Q: What chemical problem does this site pose?

A: The target, an OB domain-containing protein from the Parcubacteria group, presents strands and loops that mix greasy, polar and charged groups. A binder must cover nonpolar surface while compensating the polar groups it strips of water. All structures and binding effects here are computed, not measured.

Q: The target sequence is: MKHIGETASVRGVLVDAYTSASGTVFLDFCKNYKTCPFSGVIFADDAEQFGDLSRYAGTSITLTGKIVSYEGRAEIVLSSPSQLSQ

The starting nanobody is: QVQLQESGGGLVQAGGSLRLSCAASGSTFSIKEMGWYRQAPGKLRELVAAISSRGIINYADSVKGRFTISRDNAKNTVYLQMNSLKAEDTAVYYCNALLYTEDTLKDYWGQGTQVTVSS

Backbone model:
Amino acid sequence: MKHIGETASVRGVLVDAYTSASGTVFLDFCKNYKTCPFSGVIFADDAEQFGDLSRYAGTSITLTGKIVSYEGRAEIVLSSPSQLSQ
Amino acid sequence: QVQLQESGGGLVQAGGSLRLSCAASGSTFSIKEMGWYRQAPGKLRELVAAISSRGIINYADSVKGRFTISRDNAKNTVYLQMNSLKAEDTAVYYCNALLYTEDTLKDYWGQGTQVTVSS
């Protein structure tokens, strides 16, 4: 069960770590992110802390963090590498 | 809740310069990034430049070296200095702010300002 504002842990196989043109990073767990129940989001200010996230593509990872609403979808905000584990 | 007010658009000769301004008002302390997008007729809206709250800057490849984004945090205003303008820069330019408040991420958009580059 997930609710906006609550902390959750979500585990899945990372499909893609997509960096938007503005520098925000999205961690996608579905081929079509629009139909996915969740994704991770890393603001541009925090992205450098995570290094090369493409190394996780195709691997199972766990995201732990607060669930937030973005355009009607649930996202987990990551601000520290400690929130991402294999 | 923010409001974005763009200014500085207009008609300019190719090779010329314009400076766009976007002033944010309201709950501005929650802004995580601001930037400029543009949309030409028949095309999708595209990023031009973005600046994060800590000053991380990203440009579209098509404008690198010609456009410069900057900000004045005291005024909650971002600027886009556009030099060496080309006909393909003709578009409506939109200011954007991404806010994070009360566990909600939300994009706010200005009304847009027309930039027209004549040959």

How are residues numbered?

A: Sequentially along each chain, without an antibody numbering scheme. Replacements are always in the binder.

Q: The start has no reliable pose to read contacts from. What does S53R/L105I, in CDR2 and CDR3, do to binding?

A: Predicted binding increases greatly, making this the working design. R53's backbone hydrogen-bonds to target D45. I105 rests on target F43, V68 and Y70 and pairs backbones with S69. Branched isoleucine may suit this strand-like pairing, though either replacement could be responsible.

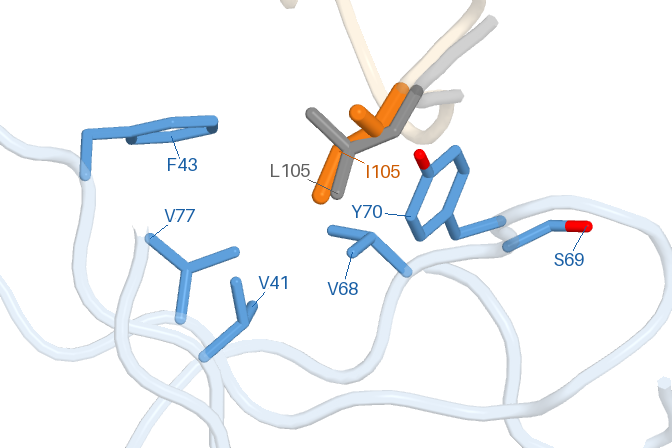
L105I near target F43, V68 and Y70, with the old side chain gray, the new one orange and target residues blue. Throughout, dashed lines are the polar contacts of just the one model drawn; a bond that most other predictions lack is treated as absent in the text.

Q: N58 in CDR2 hydrogen-bonds to target S22's backbone. D107 in CDR3 hydrogen-bonds to target Y70, near the like-charged E71. With only N58T/D107S changed, would binding stay the same?

A: No, it is predicted to decrease. T58 still touches S22, but S107 only grazes Y70. Losing both hydrogen bonds probably outweighs the charge relief and a new bond from binder E33 to target T24.

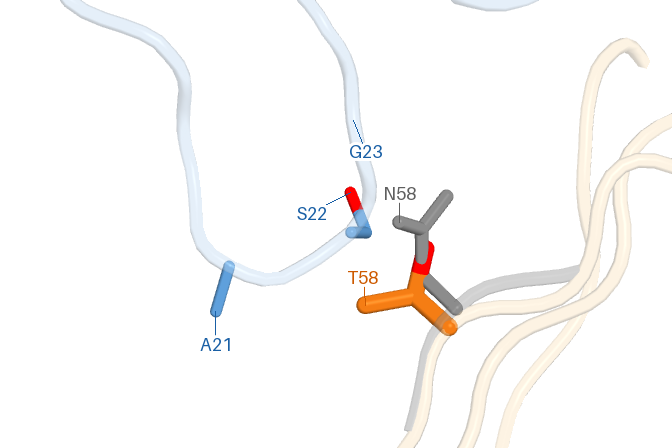
N58T beside target A21, S22 and G23.

Q: D103 in CDR3 touches target I4, forms a salt bridge with K66 and pairs backbones with S69. My colleague thinks N58L/D103R binds more poorly. Does it?

A: Yes, far more poorly in the prediction, with no reliable pose. Arginine would put positive charge beside target K66, and leucine cannot make N58's hydrogen bond. Either might contribute.

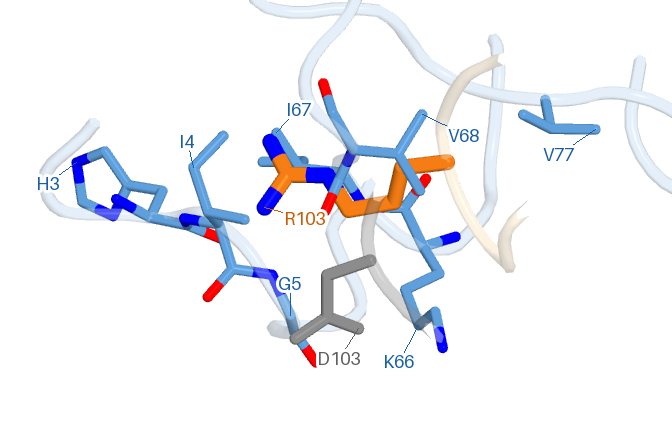
D103R overlaid on the earlier pose, near target I4, K66 and V68.

Q: S52 in CDR2 hydrogen-bonds to target D45, and Y100 in CDR3 covers target F43, V68 and V77. Should S52Y/Y100L be avoided?

A: Yes, predicted binding drops sharply and the pose becomes uncertain. Leucine keeps position 100 nonpolar, so the likelier trouble is a bulky ring replacing the small serine beside D45.

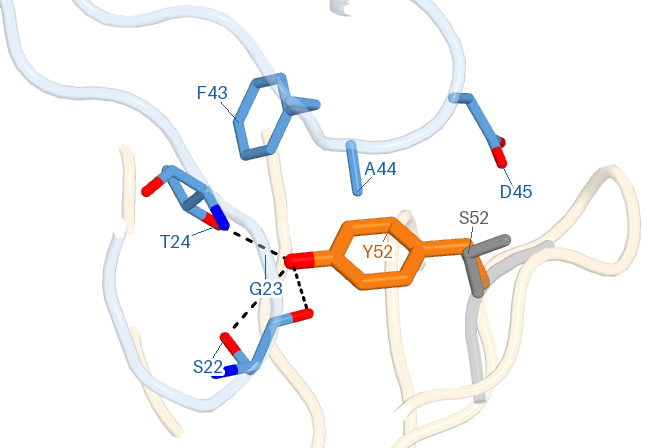
S52Y near target F43, A44 and D45.

Q: T104 in CDR3 only brushes target V68 and S69. How does N58E/T104Y, which also alters the S22 contact, affect binding?

A: Modelled binding falls steeply, without a dependable pose. Glutamate cannot donate a hydrogen bond as asparagine does, and tyrosine may crowd the neighbouring backbone pairing.

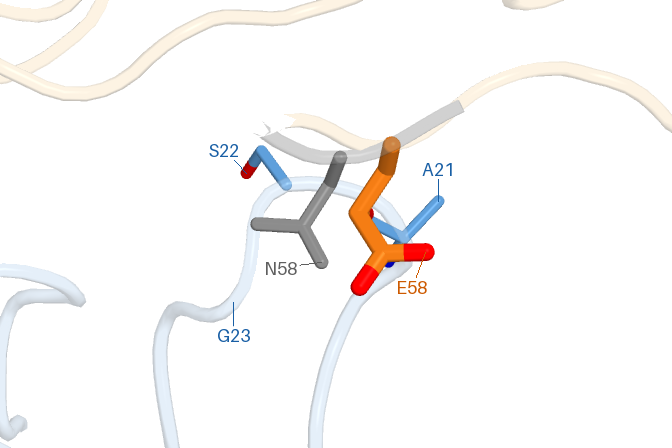
N58E beside target A21, S22 and G23.

Q: K32 in CDR1 lies against target F43. Would K32R/N58E leave binding unchanged?

A: No, a large decrease is predicted, again with no settled pose. Arginine preserves the charge and long chain at 32, so suspicion falls on N58E, shared with the previous mutant.

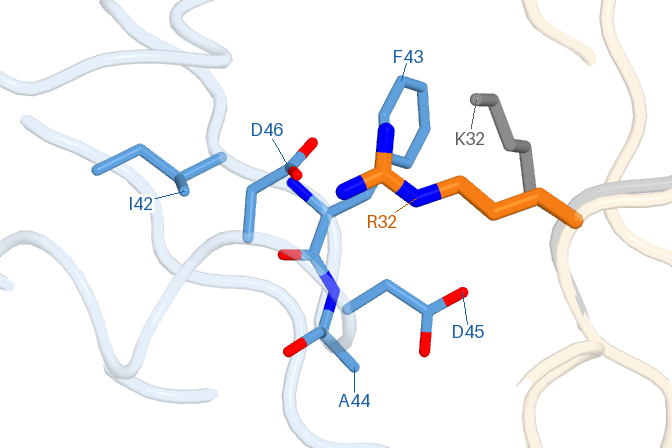
K32R overlaid on the earlier pose, near target F43 and D45.

Q: L98 in CDR3 contacts target F43 and Y70, while S52 bonds to D45. Is S52Q/L98P a poorer binder?

A: Much poorer, by prediction, and no convincing pose emerges. Proline removes a backbone NH and may distort the base of CDR3, while glutamine may be too long for serine's place.

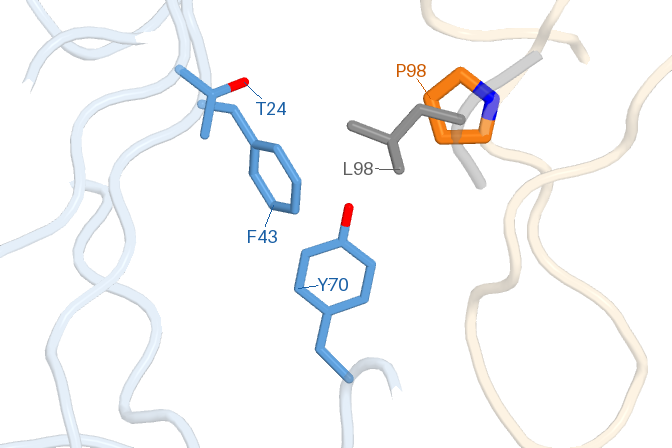
L98P overlaid on the earlier pose, near target T24, F43 and Y70.

Q: R53S/Y100D changes the residue whose backbone meets target D45 and the ring covering F43, V68 and V77. Is it one to avoid?

A: Yes, expected binding drops heavily and the pose is unresolved. Burying aspartate against nonpolar side chains is probably costly, and restoring serine removes a positive charge near D45.

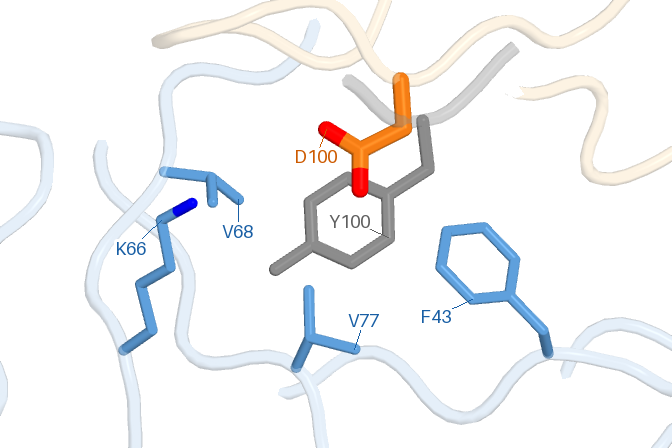
Y100D near target F43, V68 and V77.

Q: R54 in CDR2 touches target D45 and bonds to it through its backbone. L99 in CDR3 has no steady contact, and D103 bridges to target K66. What is the impact of R54K/L99S/D103N?

A: Predicted binding increases, and this becomes the working design. K54 keeps the D45 contacts, and S99 stays off the target. N103 touches target G5, hydrogen-bonds to K66 and keeps the S69 pairing, although binder E102 loses a backbone bond to K66. The salt bridge seems dispensable, but the contacts do not identify the source of the gain.

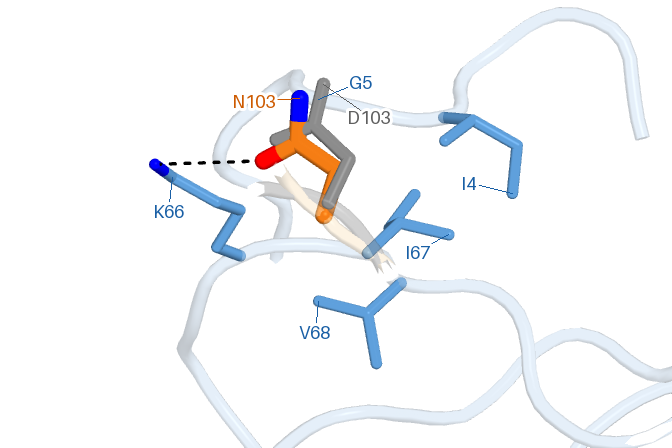
D103N near target I4, G5 and K66.

Q: K32 and Y100 both meet target F43, and N103 bonds to K66. With K32R/Y100L/N103T, would binding remain the same?

A: Yes, about the same is predicted, so the working design stays. R32 and L100 keep their predecessors' contacts. T103 touches target I4 and retains the S69 pairing but loses the K66 bond. Binder E102 gains a salt bridge to K66, and binder I56 reaches target A44. This suggests that K32R and Y100L were the lesser problems in their earlier pairs.

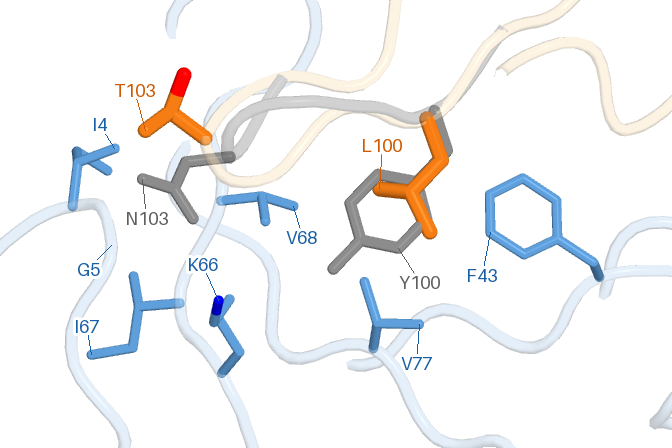
N103T and Y100L near target I4, F43, K66 and V68.

Q: R53 and K54 bond to target D45 through their backbones, and N103's side chain meets G5 and K66. My colleague expects R53K/K54R/N103G to weaken binding. Do you agree?

A: Yes, the predicted loss is large. The D45 bonds persist, and R54 even adds one, but G103 keeps only the S69 pairing. Glycine's missing side chain and extra flexibility may loosen CDR3.

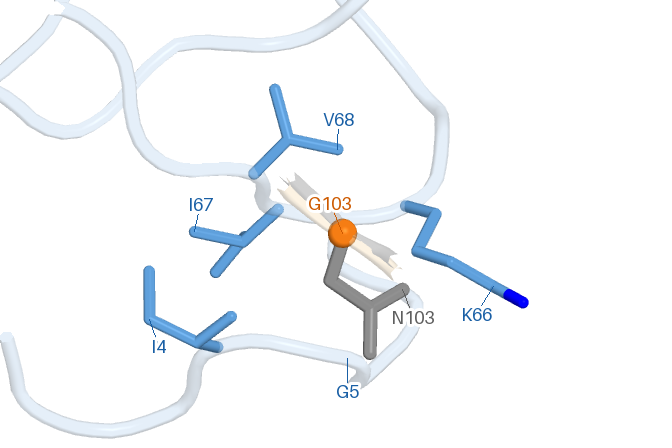
N103G near target G5, K66 and V68.

Q: R53, N58 and L98 contact target D45, S22 and F43 respectively. Should R53Y/N58L/L98V be avoided?

A: Yes, computed binding drops greatly and the binder docks differently. Y53 meets target Y70, V98 meets S20 and F26, and L58 skims S22, A44 and D45. Disturbing three contacts together probably destabilizes the earlier arrangement.

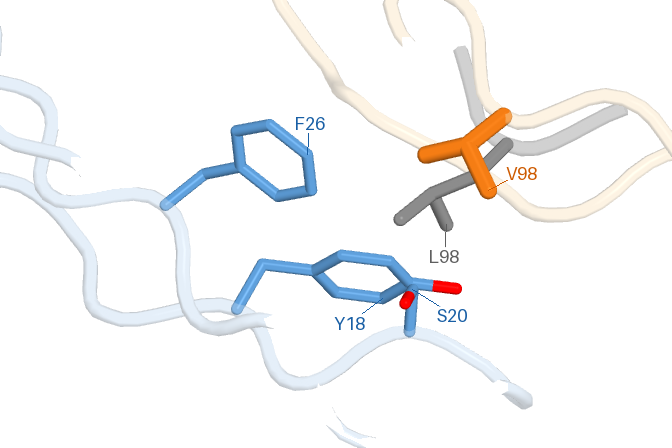
L98V with both binders superimposed, near target Y18, S20 and F26.

Q: I105 now sits among target V41, F43, V68 and Y70, and N58 still bonds to S22. What does N58R/I105F do?

A: Predicted binding decreases sharply, leaving no trustworthy pose. Phenylalanine may be too large for isoleucine's niche, and arginine too long beside S22.

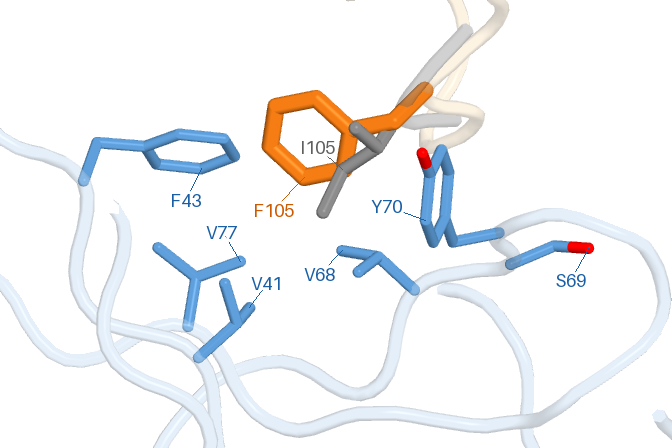
I105F among target V41, F43, V68 and Y70.

Q: S52 and N58 hydrogen-bond to target D45 and S22. Would binding hold steady with S52N/N58V?

A: No, it is expected to fall a long way, with no clear pose. Valine's side chain cannot hydrogen-bond, and even asparagine may be too big at 52.

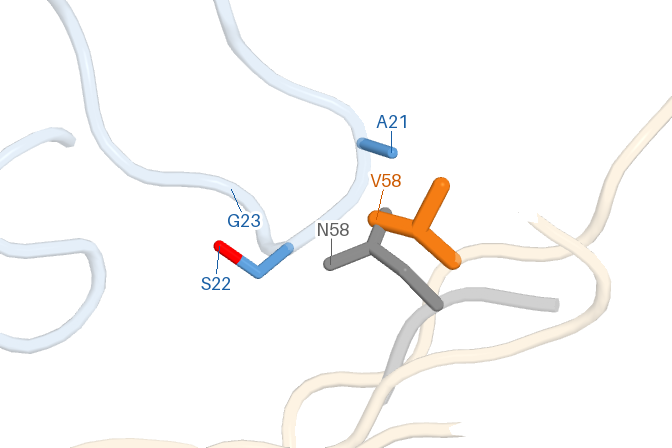
N58V beside target A21, S22 and G23.

Q: K54 lies against target D45, and I105 in its nonpolar niche. Does K54H/I105F bind more poorly?

A: Yes, far more poorly in the model, and in another pose. H54 contacts target V41, F43 and Y70 and hydrogen-bonds to E75, while F105 moves to D16, Y18 and F26. That fits a ring being hard to accommodate at 105, though histidine also gives up most of lysine's charge.

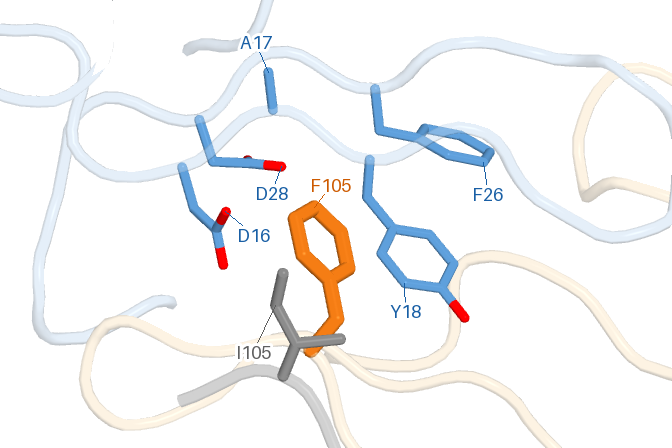
I105F with both binders superimposed, near target D16, Y18 and F26.

Q: E33 in CDR1 hydrogen-bonds to target S22, while E102 in CDR3 has no steady contact. Should E33T/E102N be avoided?

A: No, it boosts predicted binding and becomes the working design. T33 just brushes target S22 and A44, N102 makes no lasting contact, and binder N58 loses its S22 hydrogen bond, so that bond appears inessential. The contacts do not explain the gain, though shedding two negative charges may ease the approach to target D45 and E71.

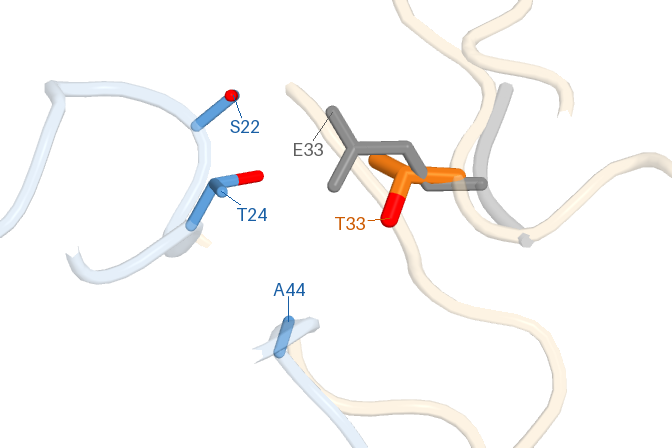
E33T near target S22, T24 and A44.

Q: K32 touches target F43, N103 touches G5, and I105 fills its niche. How does K32W/N103L/I105V affect binding?

A: Predicted binding decreases greatly. W32 keeps F43, L103 touches target I4, G5 and V68, and both S69 pairings survive. V105, however, loses V41 and V68, so an underfilled niche is a plausible cause.

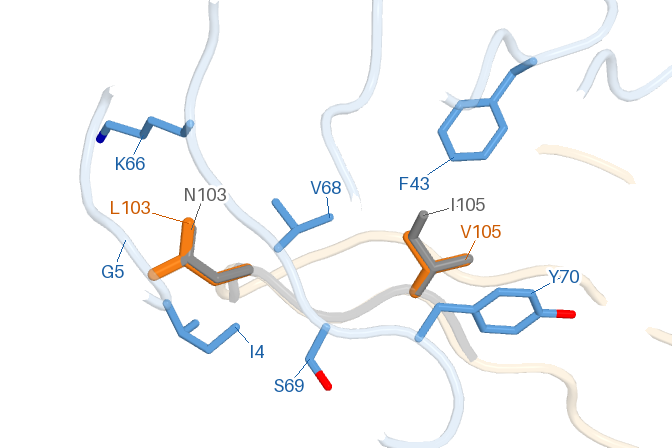
I105V and N103L near target I4, F43, V68 and Y70.

Q: L98 and I105 both press on target F43. With L98V/I105V as the only difference, would binding be the same?

A: No, a large decrease is predicted. V98 scarcely reaches F43, and V105 again misses V41 and V68. Each loses one carbon, which probably leaves gaps in the packing.

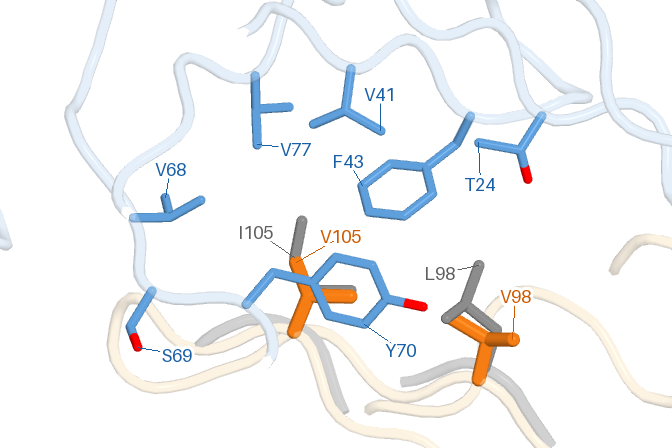
I105V and L98V near target V41, F43, V68 and Y70.

Q: Which design is best overall?

A: The one carrying E33T/S53R/R54K/L99S/E102N/D103N/L105I. It has a confident modelled interface and is predicted to bind far better than the start.

Its sequence is: QVQLQESGGGLVQAGGSLRLSCAASGSTFSIKTMGWYRQAPGKLRELVAAISRKGIINYADSVKGRFTISRDNAKNTVYLQMNSLKAEDTAVYYCNALSYTNNTIKDYWGQGTQVTVSS

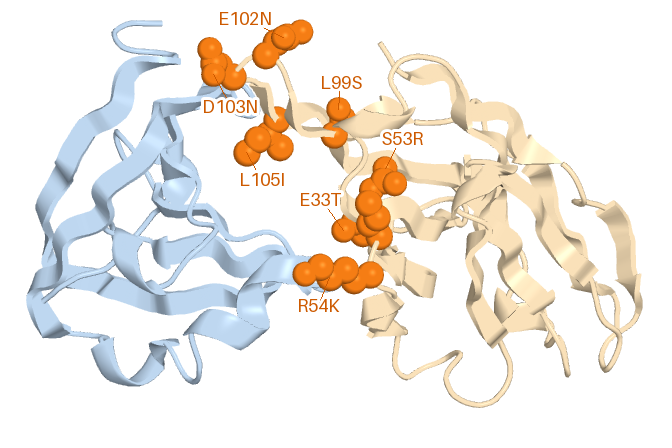
The final complex, with the target pale blue, the binder pale orange and side chains that differ from the start as orange spheres.

Q: What does this target want from a binder?

A: The predictions favor closely fitted nonpolar cover around target F43, V68 and Y70: leucine at binder 98, isoleucine at 105, and tyrosine or leucine at 100, with lysine or arginine at 32 alongside. Binder 103 and 105 pair backbones with target S69, and a modest polar residue such as asparagine or threonine suits 103.

At target D45, they favor a small hydrogen-bonding serine at 52, followed by R53 and K54. Binder D107 bonds to target Y70, and binder L47 and A50 cover target S22. Neutral residues at 33 and 102 are favored as a pair. N58 is worth keeping, since every mutant replacing it fares worse, although it is never changed alone.

The predictions argue against larger residues at 52, valine or proline at 98, aspartate at 100, arginine or glycine at 103, and valine or phenylalanine at 105. Each of these warnings is inferred from combined replacements.